Designing a minibinder against an archaeal EthD domain

A phenylalanine juts from a strand of the target, offering a flat aromatic face to whatever binds there. Nearby lie a glycine-rich loop and a helical surface where a valine sits among arginines and a lysine. This site belongs to an EthD domain-containing protein from Archaea, and the sequence here may be just one domain of it.

Target sequence: MTKIIVLFGQPKNPKLFDEQYWKEHVPIAKTMPGLKKYTVHKVIGAPRGEPAYYQVVELEFENMDSLKKALESPAGRESGRHGVKIATGGITFLYAESKDAMQ

Starting minibinder, 87 residues: MTEEEKETLEIIIEVFKKLPEKAVEAMEKLDGMASLEDENGDVVASAQKIGDNVYILIGFDEEGEFYQVQVTKKQYKEVVRIAKEAQ

Backbone model:
Amino acid sequence: MTKIIVLFGQPKNPKLFDEQYWKEHVPIAKTMPGLKKYTVHKVIGAPRGEPAYYQVVELEFENMDSLKKALESPAGRESGRHGVKIATGGITFLYAESKDAMQ
Amino acid sequence: MTEEEKETLEIIIEVFKKLPEKAVEAMEKLDGMASLEDENGDVVASAQKIGDNVYILIGFDEEGEFYQVQVTKKQYKEVVRIAKEAQ
């Protein structure tokens, strides 16, 4: 399994970010071709002080080819640009190969 | 830095050279993160400081292709200098 991991920094206006993310961003992003699972993690804390990240997102695909096709799709391009637009606290994209360590 | 990372940085630099003065000022005064807009108000880039010597640059080319690269503080300052001189 291959994932896009998206790290959102602390937004300037958390309520506005949540509205834009759920009402505008998710409807676009969830239509990416080949998307198998879409998980949004609201960060609830860190060991010390304010967490560096506000939200962590995982988007799961069968393999790297499926991931690339999703990013190149209209939905992928639109969601990428929209994500950068609303990410007033910063956004970082990571591509990861996932293996179940319990197996 | 790999050859792919160098190529990505060159593409991002070309995006940043087209930024208006207001966006370049935001890069000079970077405090955490800046979303960088073109003259039409569209977000076309971003710059982030995530560590003392760790910066993330994001750029979208004219076709909307996404580019992301991690750079050092020295490299970041060089990108700012190039963008400022392109004005």

Every verdict on binding here comes from scoring the interface of a predicted structure, so neither structures nor outcomes are measured.

The binder faces the site with four strands and their connecting loops. Its I58, F66 and Q68 gather around that phenylalanine, target F93, while its V43 and F60 meet the helix around target V84. Each step edits the incumbent, the best binder so far, and is judged against it.

The first step is D61E, on binder strand 3, where the aspartate only grazes target R81. The variant comes out behind in the prediction. It has no reliable bound pose, so contacts cannot explain why a slightly longer acid is disfavored.

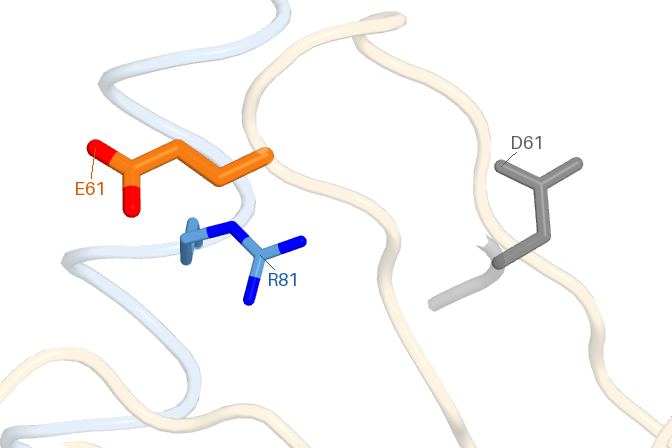
D61E laid onto the earlier pose near target R81, with the old side chain gray, the new one orange and target residues blue. In every panel, a dashed line is a polar contact in that particular model; the description keeps to bonds found in a majority of the models.

F60K replaces a strand 3 ring that rests against target G80, R81 and V84. This edit is expected to reduce affinity. No dependable pose emerges. Lysine probably covers that patch poorly, and it brings a positive charge toward an arginine.

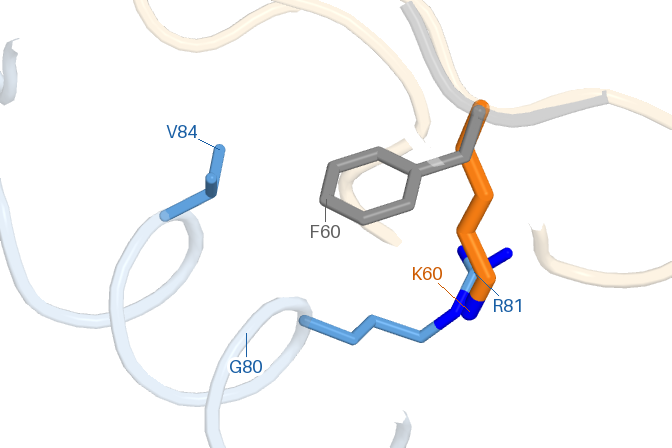
F60K laid onto the earlier pose, with target G80, R81 and V84.

On the same strand, I58N changes an isoleucine that leans on target F93. The prediction puts it behind the incumbent. Its placement is uncertain, but a small polar amide is plausibly a poorer partner than a hydrocarbon for an aromatic ring.

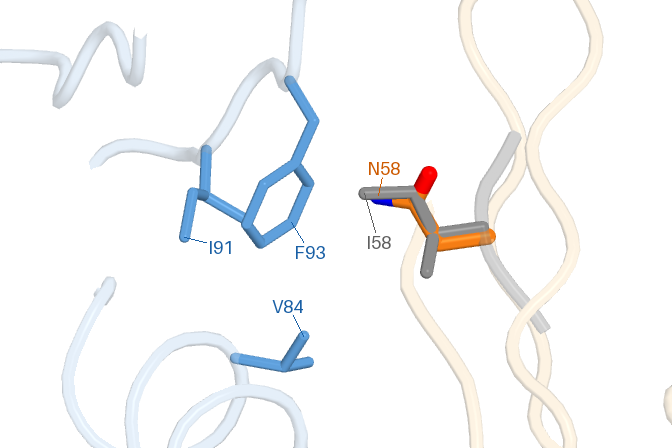
I58N with target V84, I91 and F93.

S46W edits a strand 2 serine that just brushes target V84. Reduced affinity is expected, and the model settles on no clear pose. The likely difficulty is finding room for tryptophan where a very small residue sat.

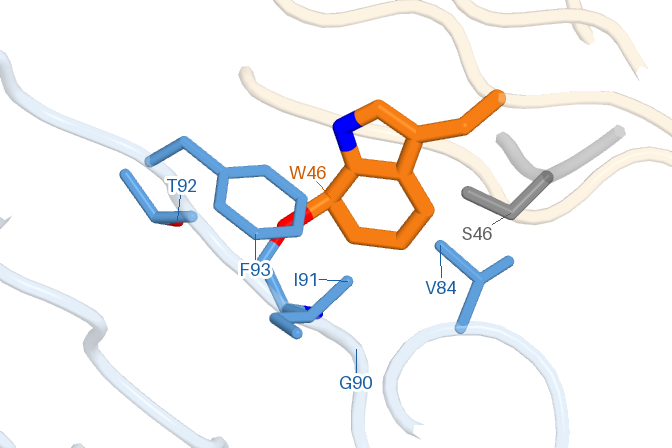
S46W with target V84 and G90 through F93.

The next step pairs A45V on strand 2 with G64T on strand 4. The alanine is in faint contact with target V84, and the glycine with target R77 and R81. Together the edits come out behind in the prediction, without a trustworthy pose. Both add branched bulk that could crowd the interface or strain the backbone, but neither can be blamed alone.

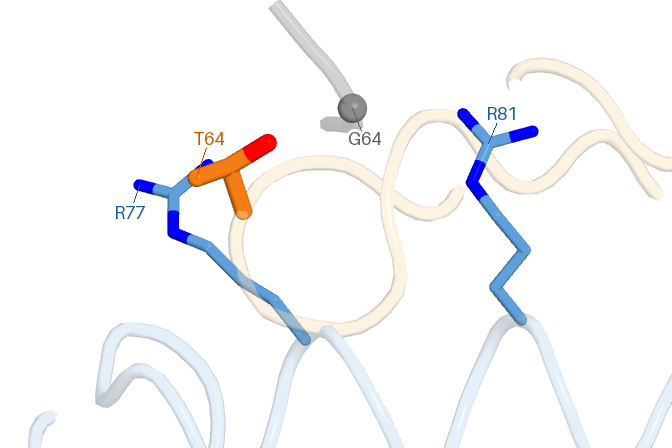
G64T laid onto the earlier pose, with target R77 and R81.

F66M and Q68I arrive together on strand 4. Both original residues lie against target F93, and the glutamine also hydrogen bonds to its backbone. The pair is expected to reduce affinity, and its pose is unresolved. Isoleucine's side chain cannot make that hydrogen bond, a possible cause that this step does not isolate.

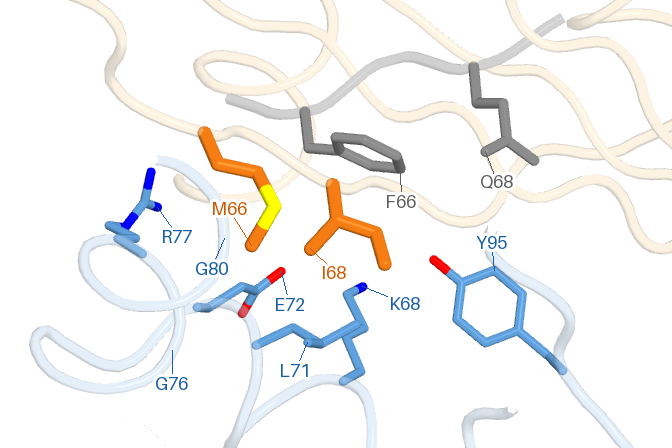
F66M and Q68I among target residues including L71, E72, R77 and Y95.

Q48L alters a strand 2 glutamine that sits against target G90 and hydrogen bonds to the backbone of target I91. In the prediction it falls behind, so the starting design remains the incumbent. The variant cannot be placed with confidence. Leucine is similar in size, which points to the missing amide as the likely cost.

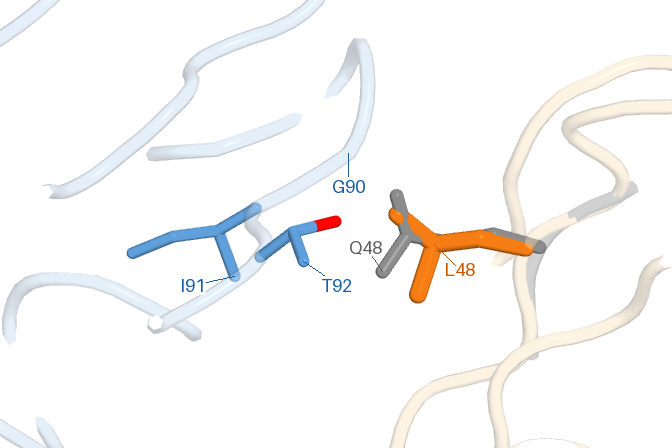
Q48L laid onto the earlier pose, with target G90, I91 and T92.

E65L exchanges a strand 4 glutamate that scarcely reaches target R77. It comes out ahead in the prediction and becomes the incumbent. The leucine packs against target E72. It may cover the nonpolar stem of that side chain while removing a repulsion between two acids.

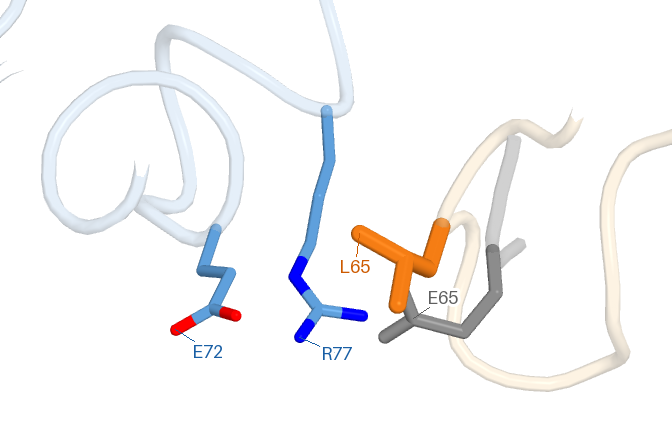
E65L with target E72 and R77.

On strand 1, S35L replaces a serine in marginal contact with target V84 and K85. The edit is expected to enhance affinity and is carried forward. Leucine now presses on target V84, while binder V43 gives up its contact there. The longer, nonpolar side chain probably buries the valine in a way serine cannot.

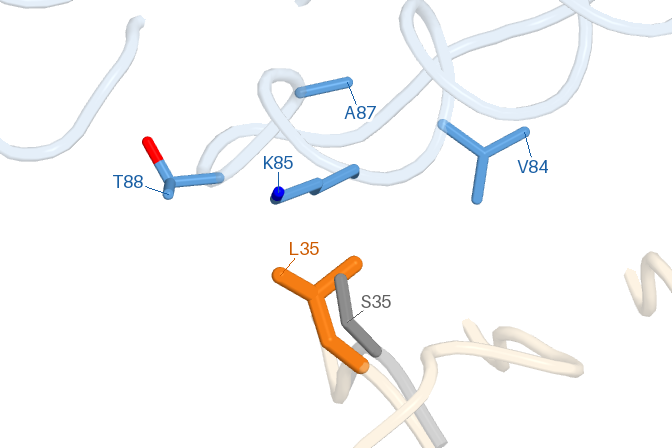
S35L with target V84, K85, A87 and T88.

L65I swaps the binder leucine lying against target E72 for its isomer. This variant comes out far behind in the prediction and lacks a reliable pose. Size and hydrophobicity hardly change, so shape is the likely issue: isoleucine branches right next to the backbone.

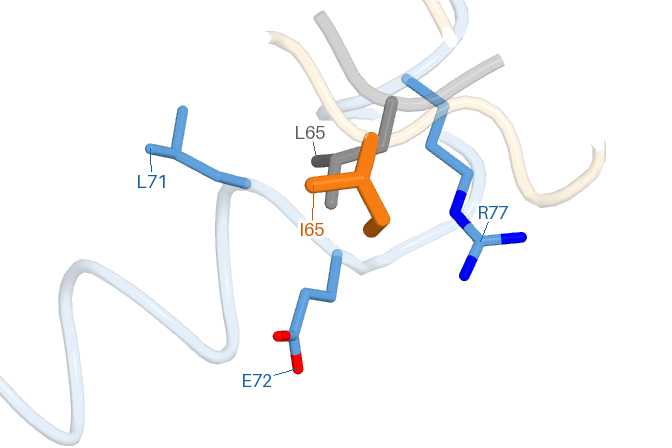
L65I with target L71, E72 and R77.

L65H puts histidine in place of the same leucine beside target E72. It is expected to reduce affinity. The ring rests on target R77 instead, suggesting that this more polar contact does not repay the loss of leucine's fit against the glutamate.

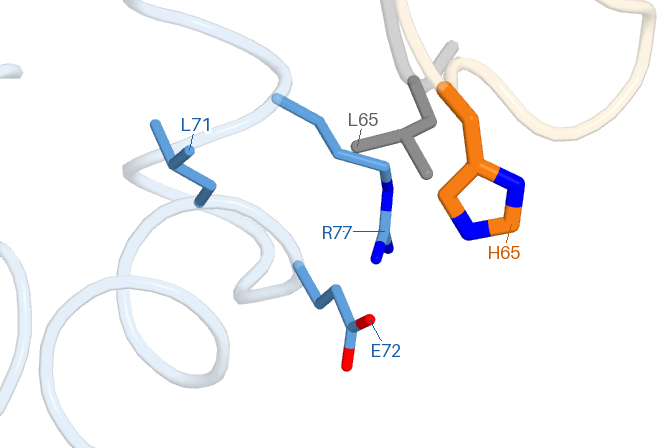
L65H with target L71, E72 and R77.

With L65Y, that leucine next to target E72 becomes tyrosine. The prediction leaves it far behind, and leucine stays. No clear pose is found. The long, rigid ring may fit badly, consistent with a position that is selective about shape.

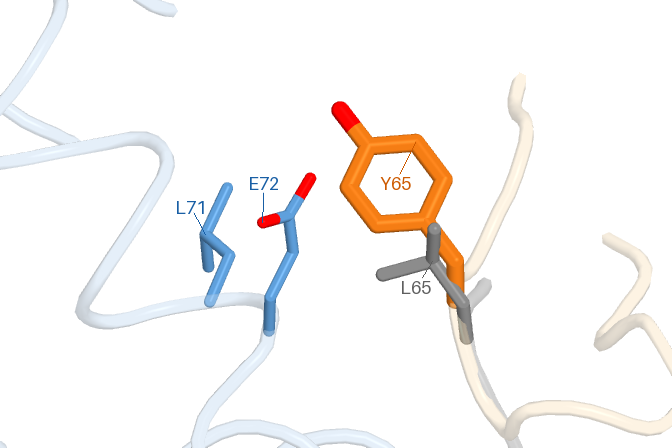
L65Y with target L71 and E72.

Next come D42E and F66M together. The aspartate, in a binder loop, has no stable contact with the target, while the strand 4 phenylalanine touches target L71 and F93 in this incumbent. The pair comes out ahead in the prediction, and both edits are kept. Methionine retains only the contact with target F93, binder E42 still has no steady partner, and binder L65 gains contact with target R77. A flexible methionine might let the strand settle, but the credit cannot be divided. F66M also appeared with Q68I, so its effect may depend on its company.

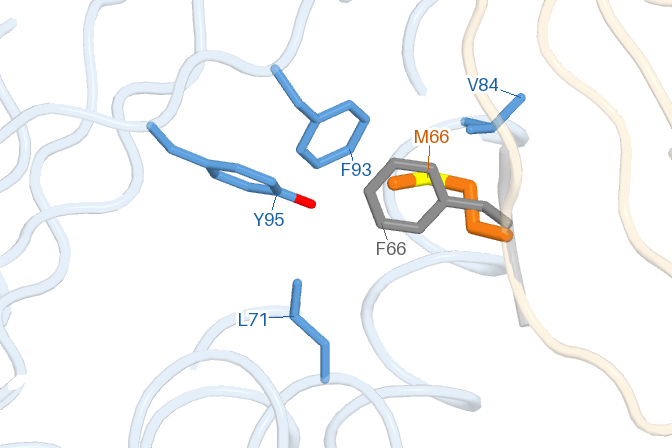
F66M with target L71, V84, F93 and Y95.

A45G removes the methyl group from a strand 2 alanine that now makes no lasting target contact. Enhanced affinity is expected, and the variant takes over as incumbent. Glycine only skims target V84, but binder V43 regains its packing there. The benefit is probably indirect, with less bulk letting a neighbor approach. That reading also fits the earlier pair containing A45V.

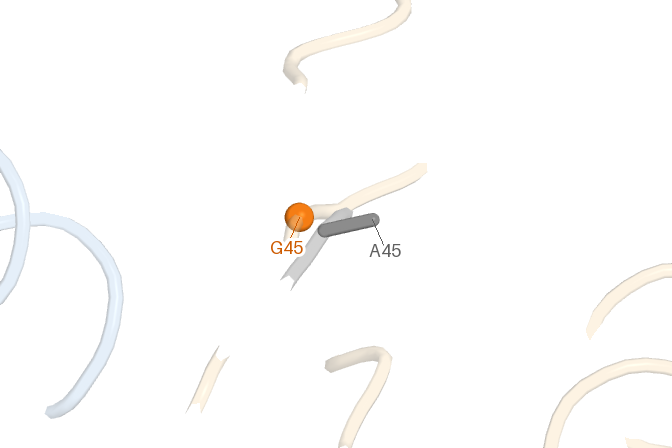
A45G, with no target residue close enough to be drawn.

F60H changes the strand 3 ring that covers target G80, R81 and V84. It is expected to reduce affinity greatly, and no dependable pose results. Taken with F60K, this suggests that the flat patch at the helix glycine needs a broad nonpolar face, which a smaller, polar ring does not supply.

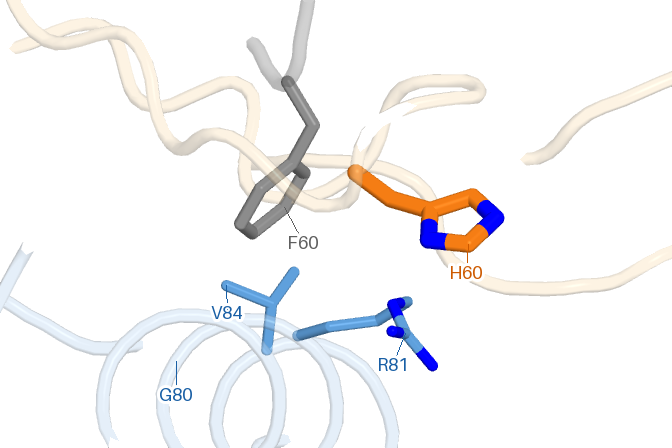
F60H with target G80, R81 and V84.

M33F edits a strand 1 methionine that by now only lightly touches target V84, A87, T88 and G90. The two designs come out about level in the prediction, and methionine is retained. The ring lies along target A87 through G90, and binder Q48 gains a hydrogen bond to target T92. Why these added contacts bring no advantage is unclear.

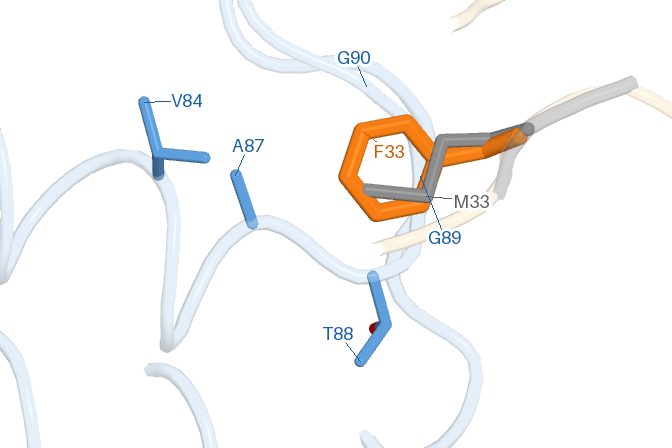
M33F with target V84 and A87 through G90.

Q48F replaces the strand 2 glutamine that touches target G90 and bonds to the backbone of target I91. The variant lands far behind in the prediction. Phenylalanine covers target G89 and G90, and binder M33 gains contact with target T88, but the hydrogen bond is gone. As with Q48L, nonpolar surface seems unable to stand in for the amide.

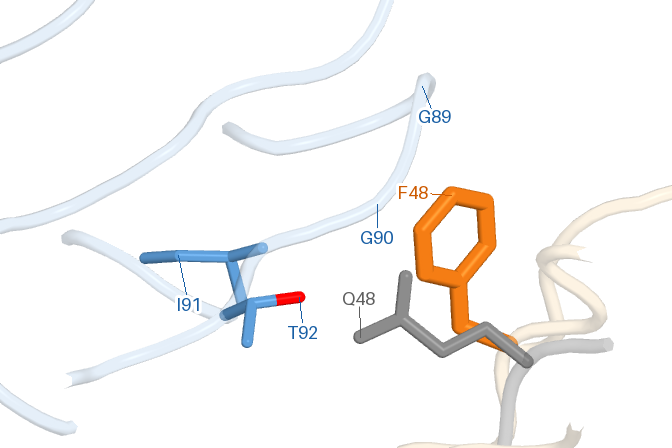
Q48F with target G89, G90, I91 and T92.

V43W changes a loop valine that nestles against target R81, V84 and K85 and makes a backbone hydrogen bond to that arginine. A large reduction in affinity is expected. Tryptophan keeps only the contact with target K85. Its bulk probably pushes the loop off the helix, which would explain how a side chain edit costs a backbone bond.

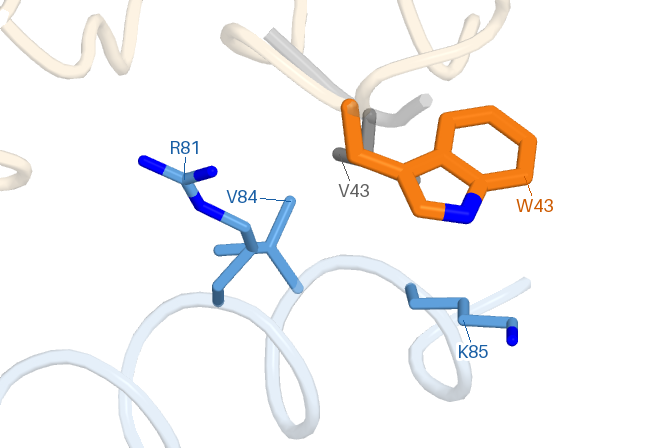
V43W with target R81, V84 and K85.

The best design overall carries S35L, D42E, A45G, E65L and F66M. It comes out far ahead of the start in the prediction, and its interface is modelled with confidence. In this model binder E42 forms a salt bridge with target R81, a contact that was not steady when the edit was introduced.

Final sequence: MTEEEKETLEIIIEVFKKLPEKAVEAMEKLDGMALLEDENGEVVGSAQKIGDNVYILIGFDEEGLMYQVQVTKKQYKEVVRIAKEAQ

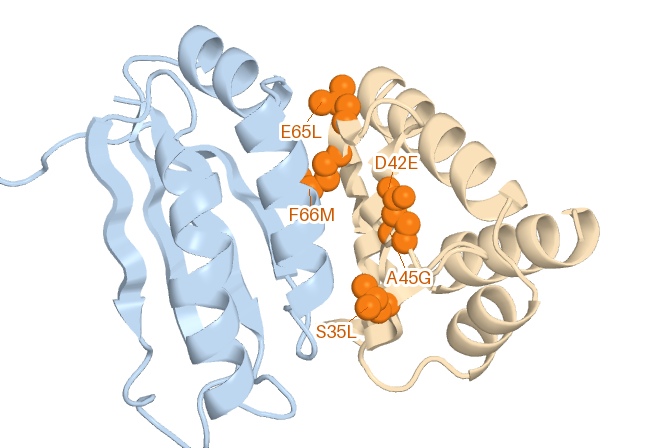
The final complex, with the target pale blue, the binder pale orange and side chains that differ from the start as orange spheres.

Against this target, the predictions favor closely fitted nonpolar side chains around target V84 and F93. On the binder, that means phenylalanine at 60 over the helix, leucine at 35 and a compact valine at 43 beside it, and isoleucine at 58 reaching both target residues. Glycine at 45 appears to give this packing room. Binder position 65 does best with leucine, against target E72 and R77. Methionine at 66 and glutamate at 42 are supported only as a pair.

The predictions also favor keeping the hydrogen bonds. Binder Q48 and Q68 engage the backbone of target I91 and F93, with the clearer evidence for Q48, while binder V43 and E63 make backbone bonds to target R81 and R77.

The changes they disfavor on the binder are polar residues at 58 or 60, nonpolar replacements at 48, tryptophan at 43 or 46, glutamate at 61, and isoleucine, histidine or tyrosine in place of leucine at 65. Extra contact alone, as at binder position 33, brings no predicted gain. The favored side chains fill the available space while leaving the hydrogen bonds intact.